# Changing a nanobody against a Poribacteria anti-sigma factor antagonist

The nanobody covers a largely hydrophobic helical surface and an adjoining loop on its target, an anti-sigma factor antagonist from a Poribacteria bacterium. CDR3 lies over the helices, while CDR1, CDR2 and part of the framework meet the loop. Every structure and binding effect described here is predicted by computation, not measured.

Target sequence: MEFNIRHRAGVTIFSPSGEIIGDASREFREVVAEQLASTSEAPKFLFDFATAPMMDSTGLGVLIGTCSTIMPKGGQVALINPSSKINTLIAASKLTAMFEQYSNEDEAIAALTTG

Starting nanobody: EVQLLESGGGLVQPGGSLRLSCAASGRTSSIAYMGWFRQAPGKGREFVATISSDGGTTYYGDSVKGRFTISRDNSKNTAYLQMNSLRAEDTAVYYCAAYARVEFDGRLYPLKQYWGQGTQVTVSS

Predicted starting complex, target first:
């Protein structure tokens, strides 16, 4: 499982590659937790799922945990390129309002940096 | 449900002070954080400050750190924002926010947001 982490305009961008299931979900948690430990006030996180075709409930738990950590700090979580399987999993959680979705990285960065 | 009622906004000179209040009612025991955002004309909503329900954890936006202090009185379910050394750029509508706990997969997360209607703060000579 490959994780690409970039920083652009104060936004931390995660680009996981491969299926986020089993051991990969636990690895995803550790990678995200490391970035959360170094965040400032109002942290902005973007998850790019272009090369991540699915995730299990542990992977979704990472996204929910990220929101719960950074939203009280004034932060936001955004998603781009979620697969239909990832969207179905998010909808089943009834927390879709927590994950703002955009068409591409440029739009997501613009939205995250204006508000 | 949670209802939030802001008060304390108004007109103040640069360098002056204001204290905002936000009283919470309804299902207040579910609230994990209370805080403030602001929105200036033509701009997006900006994070100002939050405080945890036990008062032990606070966060501040960079533009207000050192000038604003958030506090709370749990006996009144009320959060306060003391705004000192006010500047023209602090002119905005200030919105109270609360983060209530919701359950996912047997765990509680402070993800349900409630908003007040906002109170105007104007810093002008």
């Amino acid at each position: 499982m490959e994780f690409n982490i970039r920083h652009r305009a104060g936004v931390t961008i995660f680009s996981p590659s491969g299926e986020i299931i089993g051991d990969a979900s636990r690895e995803f948690r550790e990678v995200v937790a490391e970035q959360l430990a170094s965040t400032s006030e109002a942290p902005k996180f973007l998850f790019d799922f272009a090369t991540a075709p699915m995730m299990d409930s542990t992977g979704l738990g990472v996204l929910i945990g990220t929101c719960s950590t950074i939203m009280p700090k004034g932060g936001q979580v955004a998603l781009i390129n979620p697969s239909s399987k990832i969207n179905t999993l998010i909808a089943a959680s009834k927390l879709t309002a927590m994950f703002e979705q955009y068409s591409n990285e440029d739009e997501a960065i613009a939205a995250l940096t204006t508000g | 449900e949670v209802q939030l009622l802001e008060s304390g906004g108004g007109l103040v000179q640069p360098g002056g002070s204001l204290r905002l209040s936000c009283a919470a009612s309804g299902r207040t025991s579910s609230i994990a954080y209370m805080g403030w955002f602001r929105q200036a004309p033509g701009k997006g909503r900006e994070f100002v400050a939050t405080i945890s329900s036990d008062g032990g954890t606070t966060y501040y936006g960079d533009s207000v750190k050192g000038r604003f202090t958030i506090s709370r009185d749990n006996s009144k379910n009320t959060a306060y924002l003391q705004m000192n050394s006010l500047r023209a750029e602090d002119t905005a509508v200030y919105y109270c926010a609360a983060y209530a706990r919701v359950e996912f997969d047997g765990r509680l997360y402070p993800l349900k947001q409630y908003w007040g209607q906002g109170t105007q703060v104007t810093v002008s000579s």

Residues are numbered sequentially along each chain, without an antibody numbering scheme. Each trial alters the template, meaning the best design so far.

## Trial 1: Y33L

The binder's Tyr33, in CDR1, rests on Pro72 in the target's loop. Can you say whether Y33L raises, lowers or preserves binding?

Prediction: It lowers it. Leucine still meets Pro72, but the binder's Tyr99 loses its hydrogen bond to the backbone of target Met71. The aromatic ring may both cover the proline and steady its neighbour.

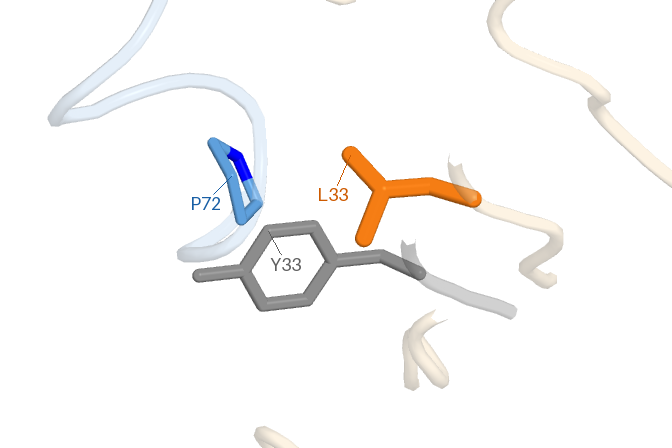
Y33L beside target Pro72, with the old side chain gray, the new one orange and target residues blue. In every panel, a dashed line is a polar contact in that particular model; some don't hold up in repeat predictions, and the text doesn't count them.

## Trial 2: Y59E

Tyr59 in CDR2 lies against the target's Lys73. Is binding better after Y59E, or not?

Prediction: No, it is far worse, and the nanobody has no reliable placement. Glutamate might seem a natural partner for lysine, but a ring along the lysine's hydrocarbon stem may matter more than an opposite charge.

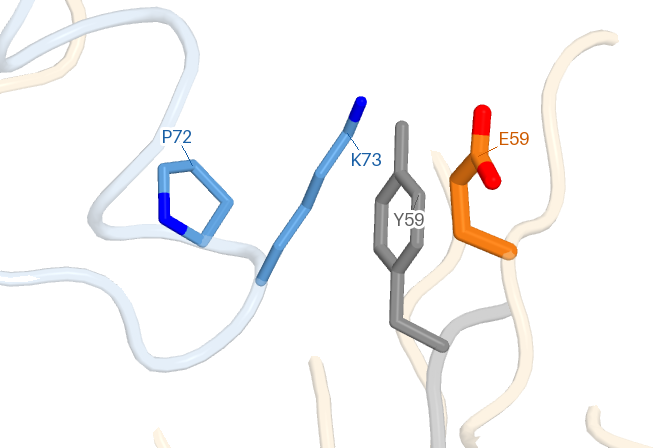
Y59E near target Pro72 and Lys73.

## Trial 3: Q113K

Consider Q113K, at a CDR3 glutamine that touches the target's Met71. Does it raise, lower or preserve binding?

Prediction: It roughly preserves it, and the template stays. Lysine only grazes Met71, so its positive charge seems to bring no net benefit.

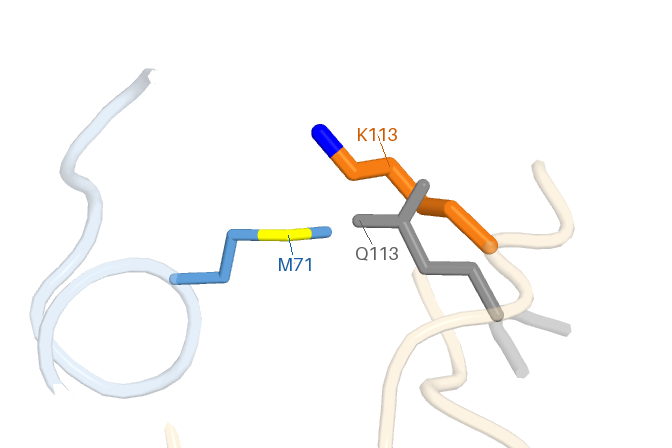
Q113K beside target Met71.

## Trial 4: Y109N

Tyr109 in CDR3 covers Ile64 and Ser68 on a target helix. Would Y109N raise, lower or preserve binding?

Prediction: It lowers it sharply. Binder residues 109 and 111 form backbone hydrogen bonds to Ser68, Leu108 reaches target Gly61, and Pro110 shifts from Ser68 to Ile64. Meanwhile, the binder's Leu111 leaves target Cys67 and Met98. The new bonds apparently cannot replace the ring and the lost hydrophobic contacts.

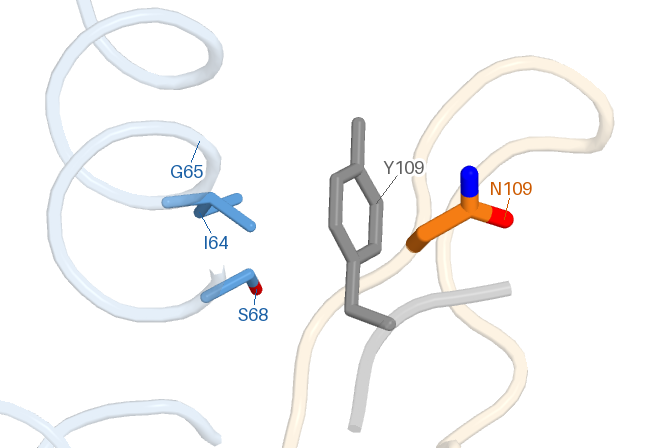
Y109N with target Ile64, Gly65 and Ser68.

## Trial 5: F104S

Phe104 in CDR3 nestles among the target's Leu60, Ile64, Ser93 and Leu95. Is binding better after F104S?

Prediction: No, it is much worse, with no dependable binding arrangement. A small polar serine probably leaves this oily patch uncovered.

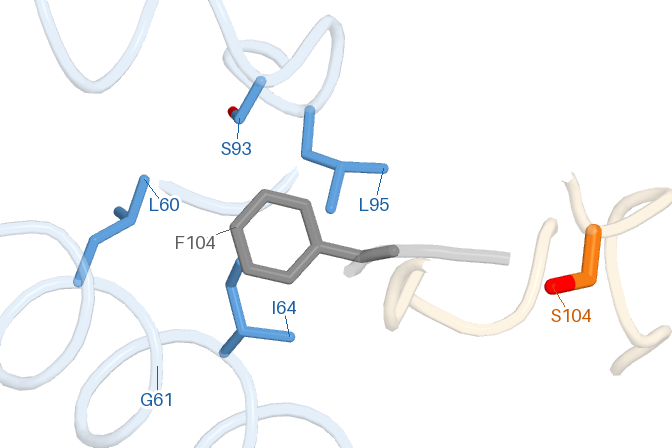
F104S laid onto the template's pose, near target Leu60, Ile64, Ser93 and Leu95.

## Trial 6: Y109L

Consider Y109L, which replaces the CDR3 ring over target Ile64 and Ser68 with a branched hydrocarbon. Does it raise, lower or preserve binding?

Prediction: It lowers it greatly, leaving the complex uncertain. Since leucine and asparagine both fare badly, the site likely needs tyrosine's broad, flat shape, beyond simple hydrophobicity.

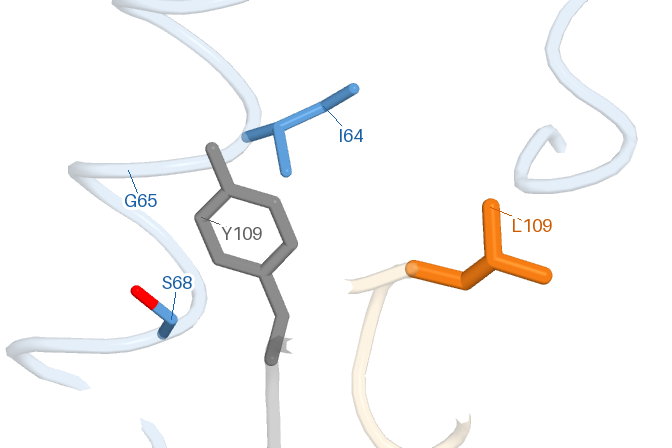
Y109L overlaid on the template's pose, with target Ile64, Gly65 and Ser68.

## Trial 7: Y33D

Y33D puts an acid in place of the CDR1 tyrosine on target Pro72. Will it raise, lower or preserve binding?

Prediction: It lowers it. Aspartate hardly reaches Pro72. The binder's Tyr99 again loses its bond to target Met71, and Pro110 leaves target Ser68, although framework Asp62 gains contact and a backbone hydrogen bond with target Glu41. A short, charged side chain is probably a poor cover for proline.

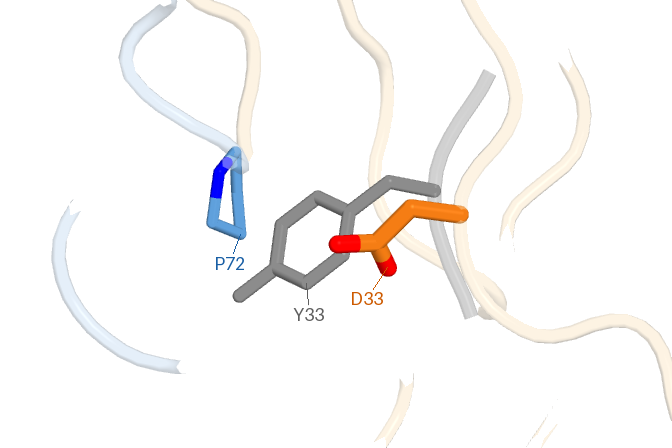
Y33D beside target Pro72.

## Trial 8: Y59S and F104Y

The binder's Tyr59 meets target Lys73, while Phe104 sits among target Leu60, Ile64, Ser93 and Leu95. Is binding better after Y59S and F104Y together, or not?

Prediction: No, it is worse. Ser59 still touches Lys73. Tyr104 hydrogen-bonds to the backbone of target Ser57 but gives up Leu95, and the binder's Tyr109 adds target Gly65. Either the smaller residue 59 or the hydroxyl at 104 could be responsible.

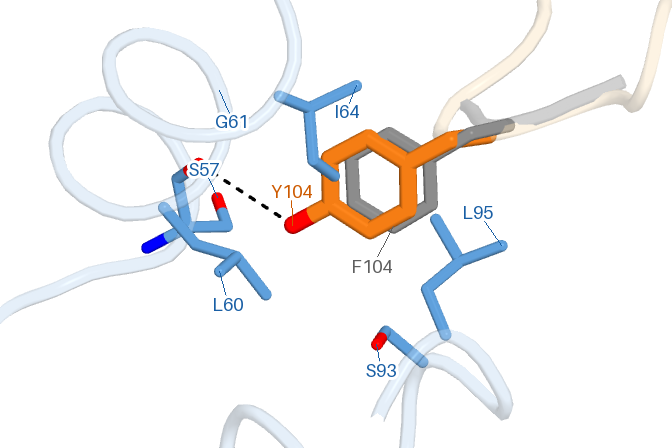
F104Y with target Ser57, Leu60, Ile64, Ser93 and Leu95.

## Trial 9: L111V

Consider L111V, at a CDR3 leucine set against the target's Cys67, Ser68 and Met98. Does it raise, lower or preserve binding?

Prediction: It raises it, and this design becomes the template. Valine keeps those partners and adds target Met71, while the binder's Phe104 gains target Gly61. Branching closer to the backbone may let CDR3 settle more snugly on the helix.

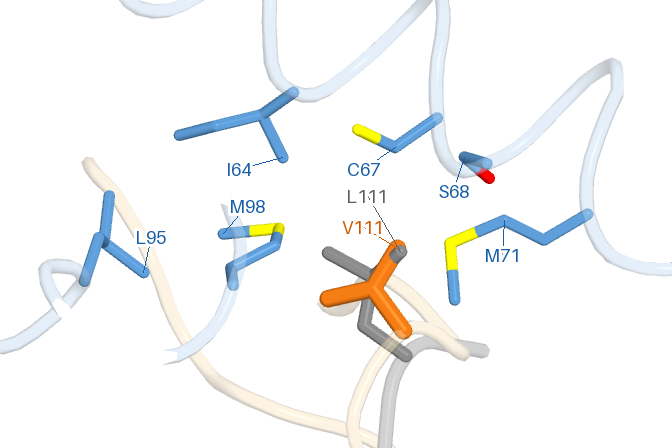
L111V with target Cys67, Ser68, Met71 and Met98.

## Trial 10: T50R

Thr50 in CDR2 touches the target's Pro72 and hydrogen-bonds to its backbone. Can you say whether T50R raises, lowers or preserves binding?

Prediction: It lowers it severely, and no convincing complex emerges. Arginine is probably too long for this close approach, and it brings positive charge near target Lys73.

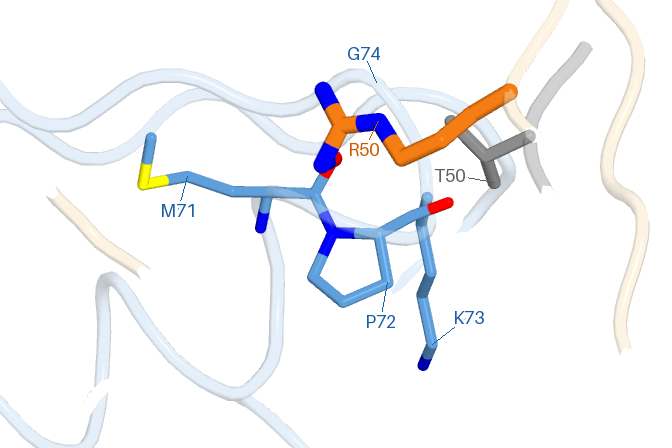
T50R beside target Met71, Pro72, Lys73 and Gly74.

## Trial 11: Y33W and F104E

The binder's Tyr33 rests on target Pro72, and Phe104 covers the patch around target Leu60, Ile64 and Leu95. Is binding better after Y33W and F104E?

Prediction: No, it is far worse, and the nanobody's position is unresolved. Burying glutamate among hydrophobic residues is a likely cause, but tryptophan's own effect cannot be separated out.

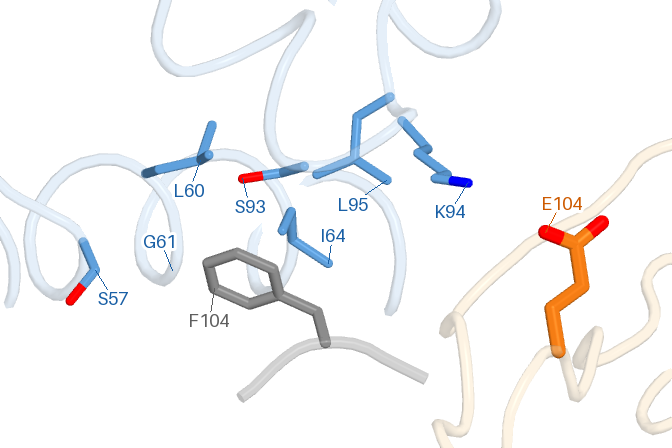
F104E laid onto the template's pose, near target Leu60, Ile64, Ser93 and Leu95.

## Trial 12: Y99I and V111I

In CDR3, Tyr99 touches target Met71 and bonds to its backbone, while Val111 meets target Cys67, Ser68, Met71 and Met98. Consider Y99I with V111I. Does the pair raise, lower or preserve binding?

Prediction: It raises it, and both changes enter the template. Ile99 gives up the hydrogen bond but touches both Met71 and Pro72. Ile111 keeps valine's partners, and framework Phe37 reaches target Gly74. A closer hydrophobic fit may outweigh the lost bond, though neither change can be credited alone.

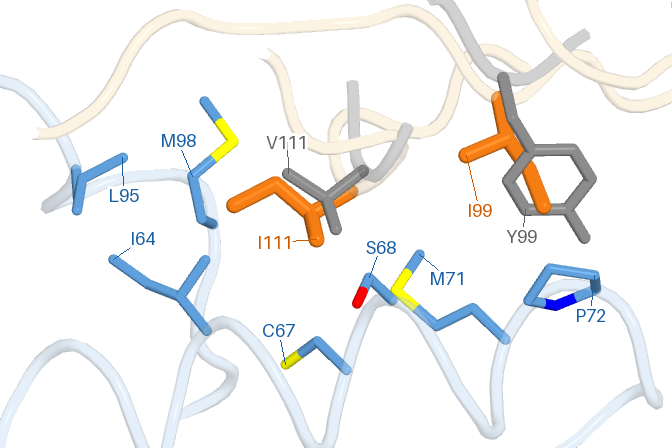
Y99I and V111I with target Cys67, Ser68, Met71, Pro72 and Met98.

## Trial 13: T50S and F104G

The binder's Thr50 touches and hydrogen-bonds to target Pro72, and Phe104 spans the patch from target Leu60 to Leu95. Would T50S with F104G raise, lower or preserve binding?

Prediction: The pair lowers it. Serine keeps the bond but loses the snug contact, and glycine only brushes target Ser93 and Leu95. In the framework, Asp62 gains contact and a backbone hydrogen bond with target Glu41, while Gly44 loses its backbone bond to target Thr114. Both changes remove nonpolar surface, so either could contribute.

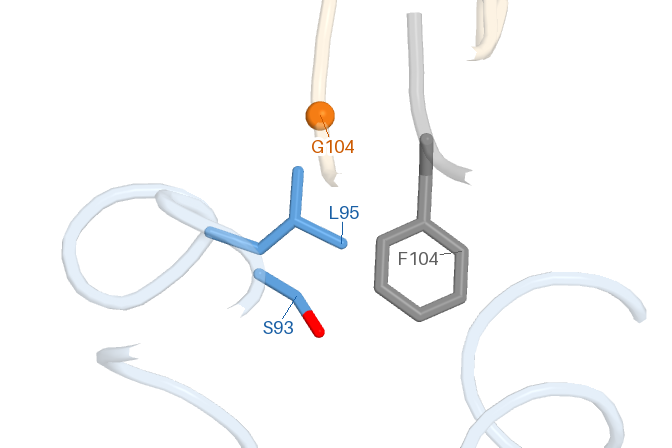
F104G near target Ser93 and Leu95, with the old binder laid onto the new pose.

## Trial 14: L108Y

Leu108 in CDR3 makes no lasting contact with the target. Is binding better after L108Y, or not?

Prediction: No, it is about the same, and the template stays. Tyrosine finds no steady partner either, which probably explains the tolerance, although the binder's Asp62 now touches target Glu41.

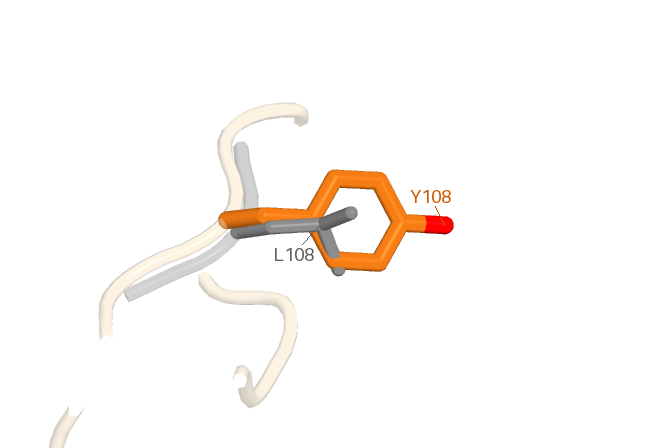
L108Y, with no target residue near enough to be drawn.

## Trial 15: Y109K

Consider Y109K, at the CDR3 tyrosine covering target Ile64 and Ser68. Does it raise, lower or preserve binding?

Prediction: It lowers it steeply, with no trustworthy placement on the target. Like asparagine and leucine, lysine lacks the flat ring that this stretch of helix seems to favor.

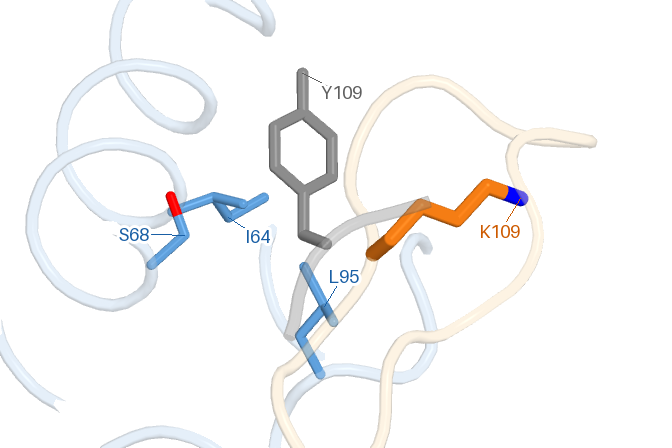
Y109K overlaid on the template's pose, with target Ile64, Ser68 and Leu95.

## Trial 16: F104I

The binder's Phe104 contacts target Ser57, Leu60, Gly61, Ile64, Ser93 and Leu95. Will F104I raise, lower or preserve binding?

Prediction: It lowers it. Isoleucine retains only Ile64 and Leu95, while framework Asp62 picks up contact with target Glu41. It suits the patch's chemistry but appears too short to span it.

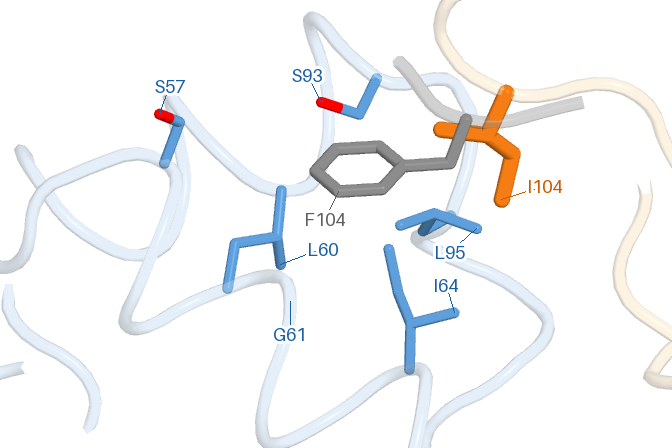
F104I with target Ser57, Leu60, Gly61, Ile64, Ser93 and Leu95.

## Trial 17: Q113R

Gln113 in CDR3 leans on the target's Met71. Is binding better after Q113R, or not?

Prediction: Better, yes, and the change is kept. Arginine stays against Met71. In the framework, Asp62 gains a backbone hydrogen bond with target Glu41, and Phe37 leaves target Gly74. Lysine made little difference on an earlier template, so arginine's shape may matter more than its charge, though the contacts do not clearly explain the gain.

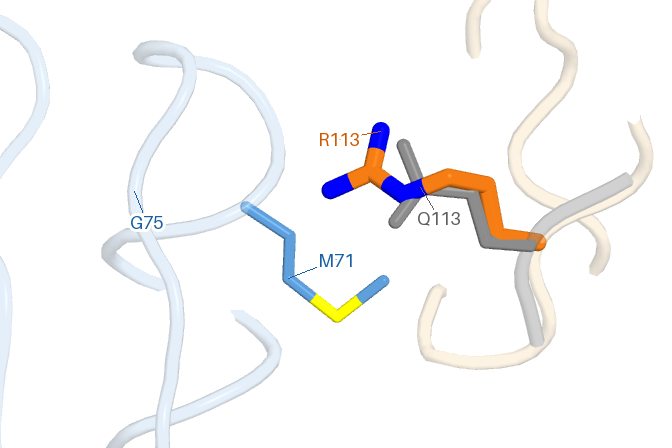
Q113R with target Met71 and Gly75.

## The resulting design

The best design carries Y99I, L111I (by way of valine) and Q113R. Its modelled interface is confident, and it is predicted to bind far better than the starting nanobody.

Final nanobody: EVQLLESGGGLVQPGGSLRLSCAASGRTSSIAYMGWFRQAPGKGREFVATISSDGGTTYYGDSVKGRFTISRDNSKNTAYLQMNSLRAEDTAVYYCAAIARVEFDGRLYPIKRYWGQGTQVTVSS

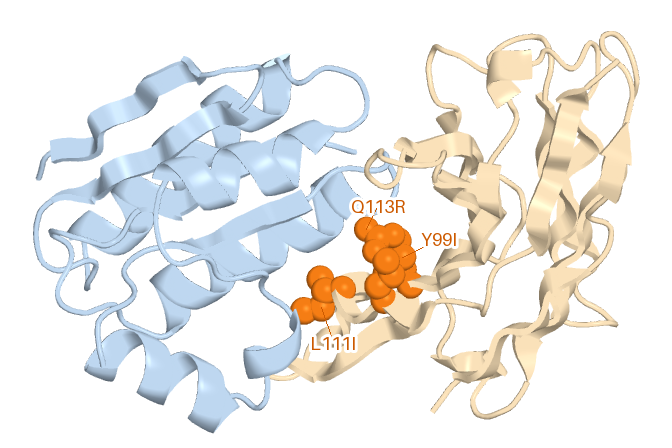
The final complex, with the target pale blue, the binder pale orange and side chains that differ from the start as orange spheres.

## What this target wants from a binder

On the helices, the predictions favor aromatic cover: the binder's Phe104 across target Leu60, Ile64 and Leu95, and Tyr109 over target Ile64 and Ser68. They also favor valine or isoleucine at binder position 111, against target Cys67 and Met98. Near target Met71, they favor Arg113 and Ile99, the latter tested only alongside Ile111.

At the target's Pro72 and Lys73, the predictions favor keeping the binder's Tyr33 and Tyr59, with compact Thr50 bonded to the loop's backbone. They argue against trading the rings at 33, 59, 104 and 109 for smaller or charged side chains, and against a long, charged residue at 50. Close nonpolar fit appears to count for more on this surface than added hydrogen bonds.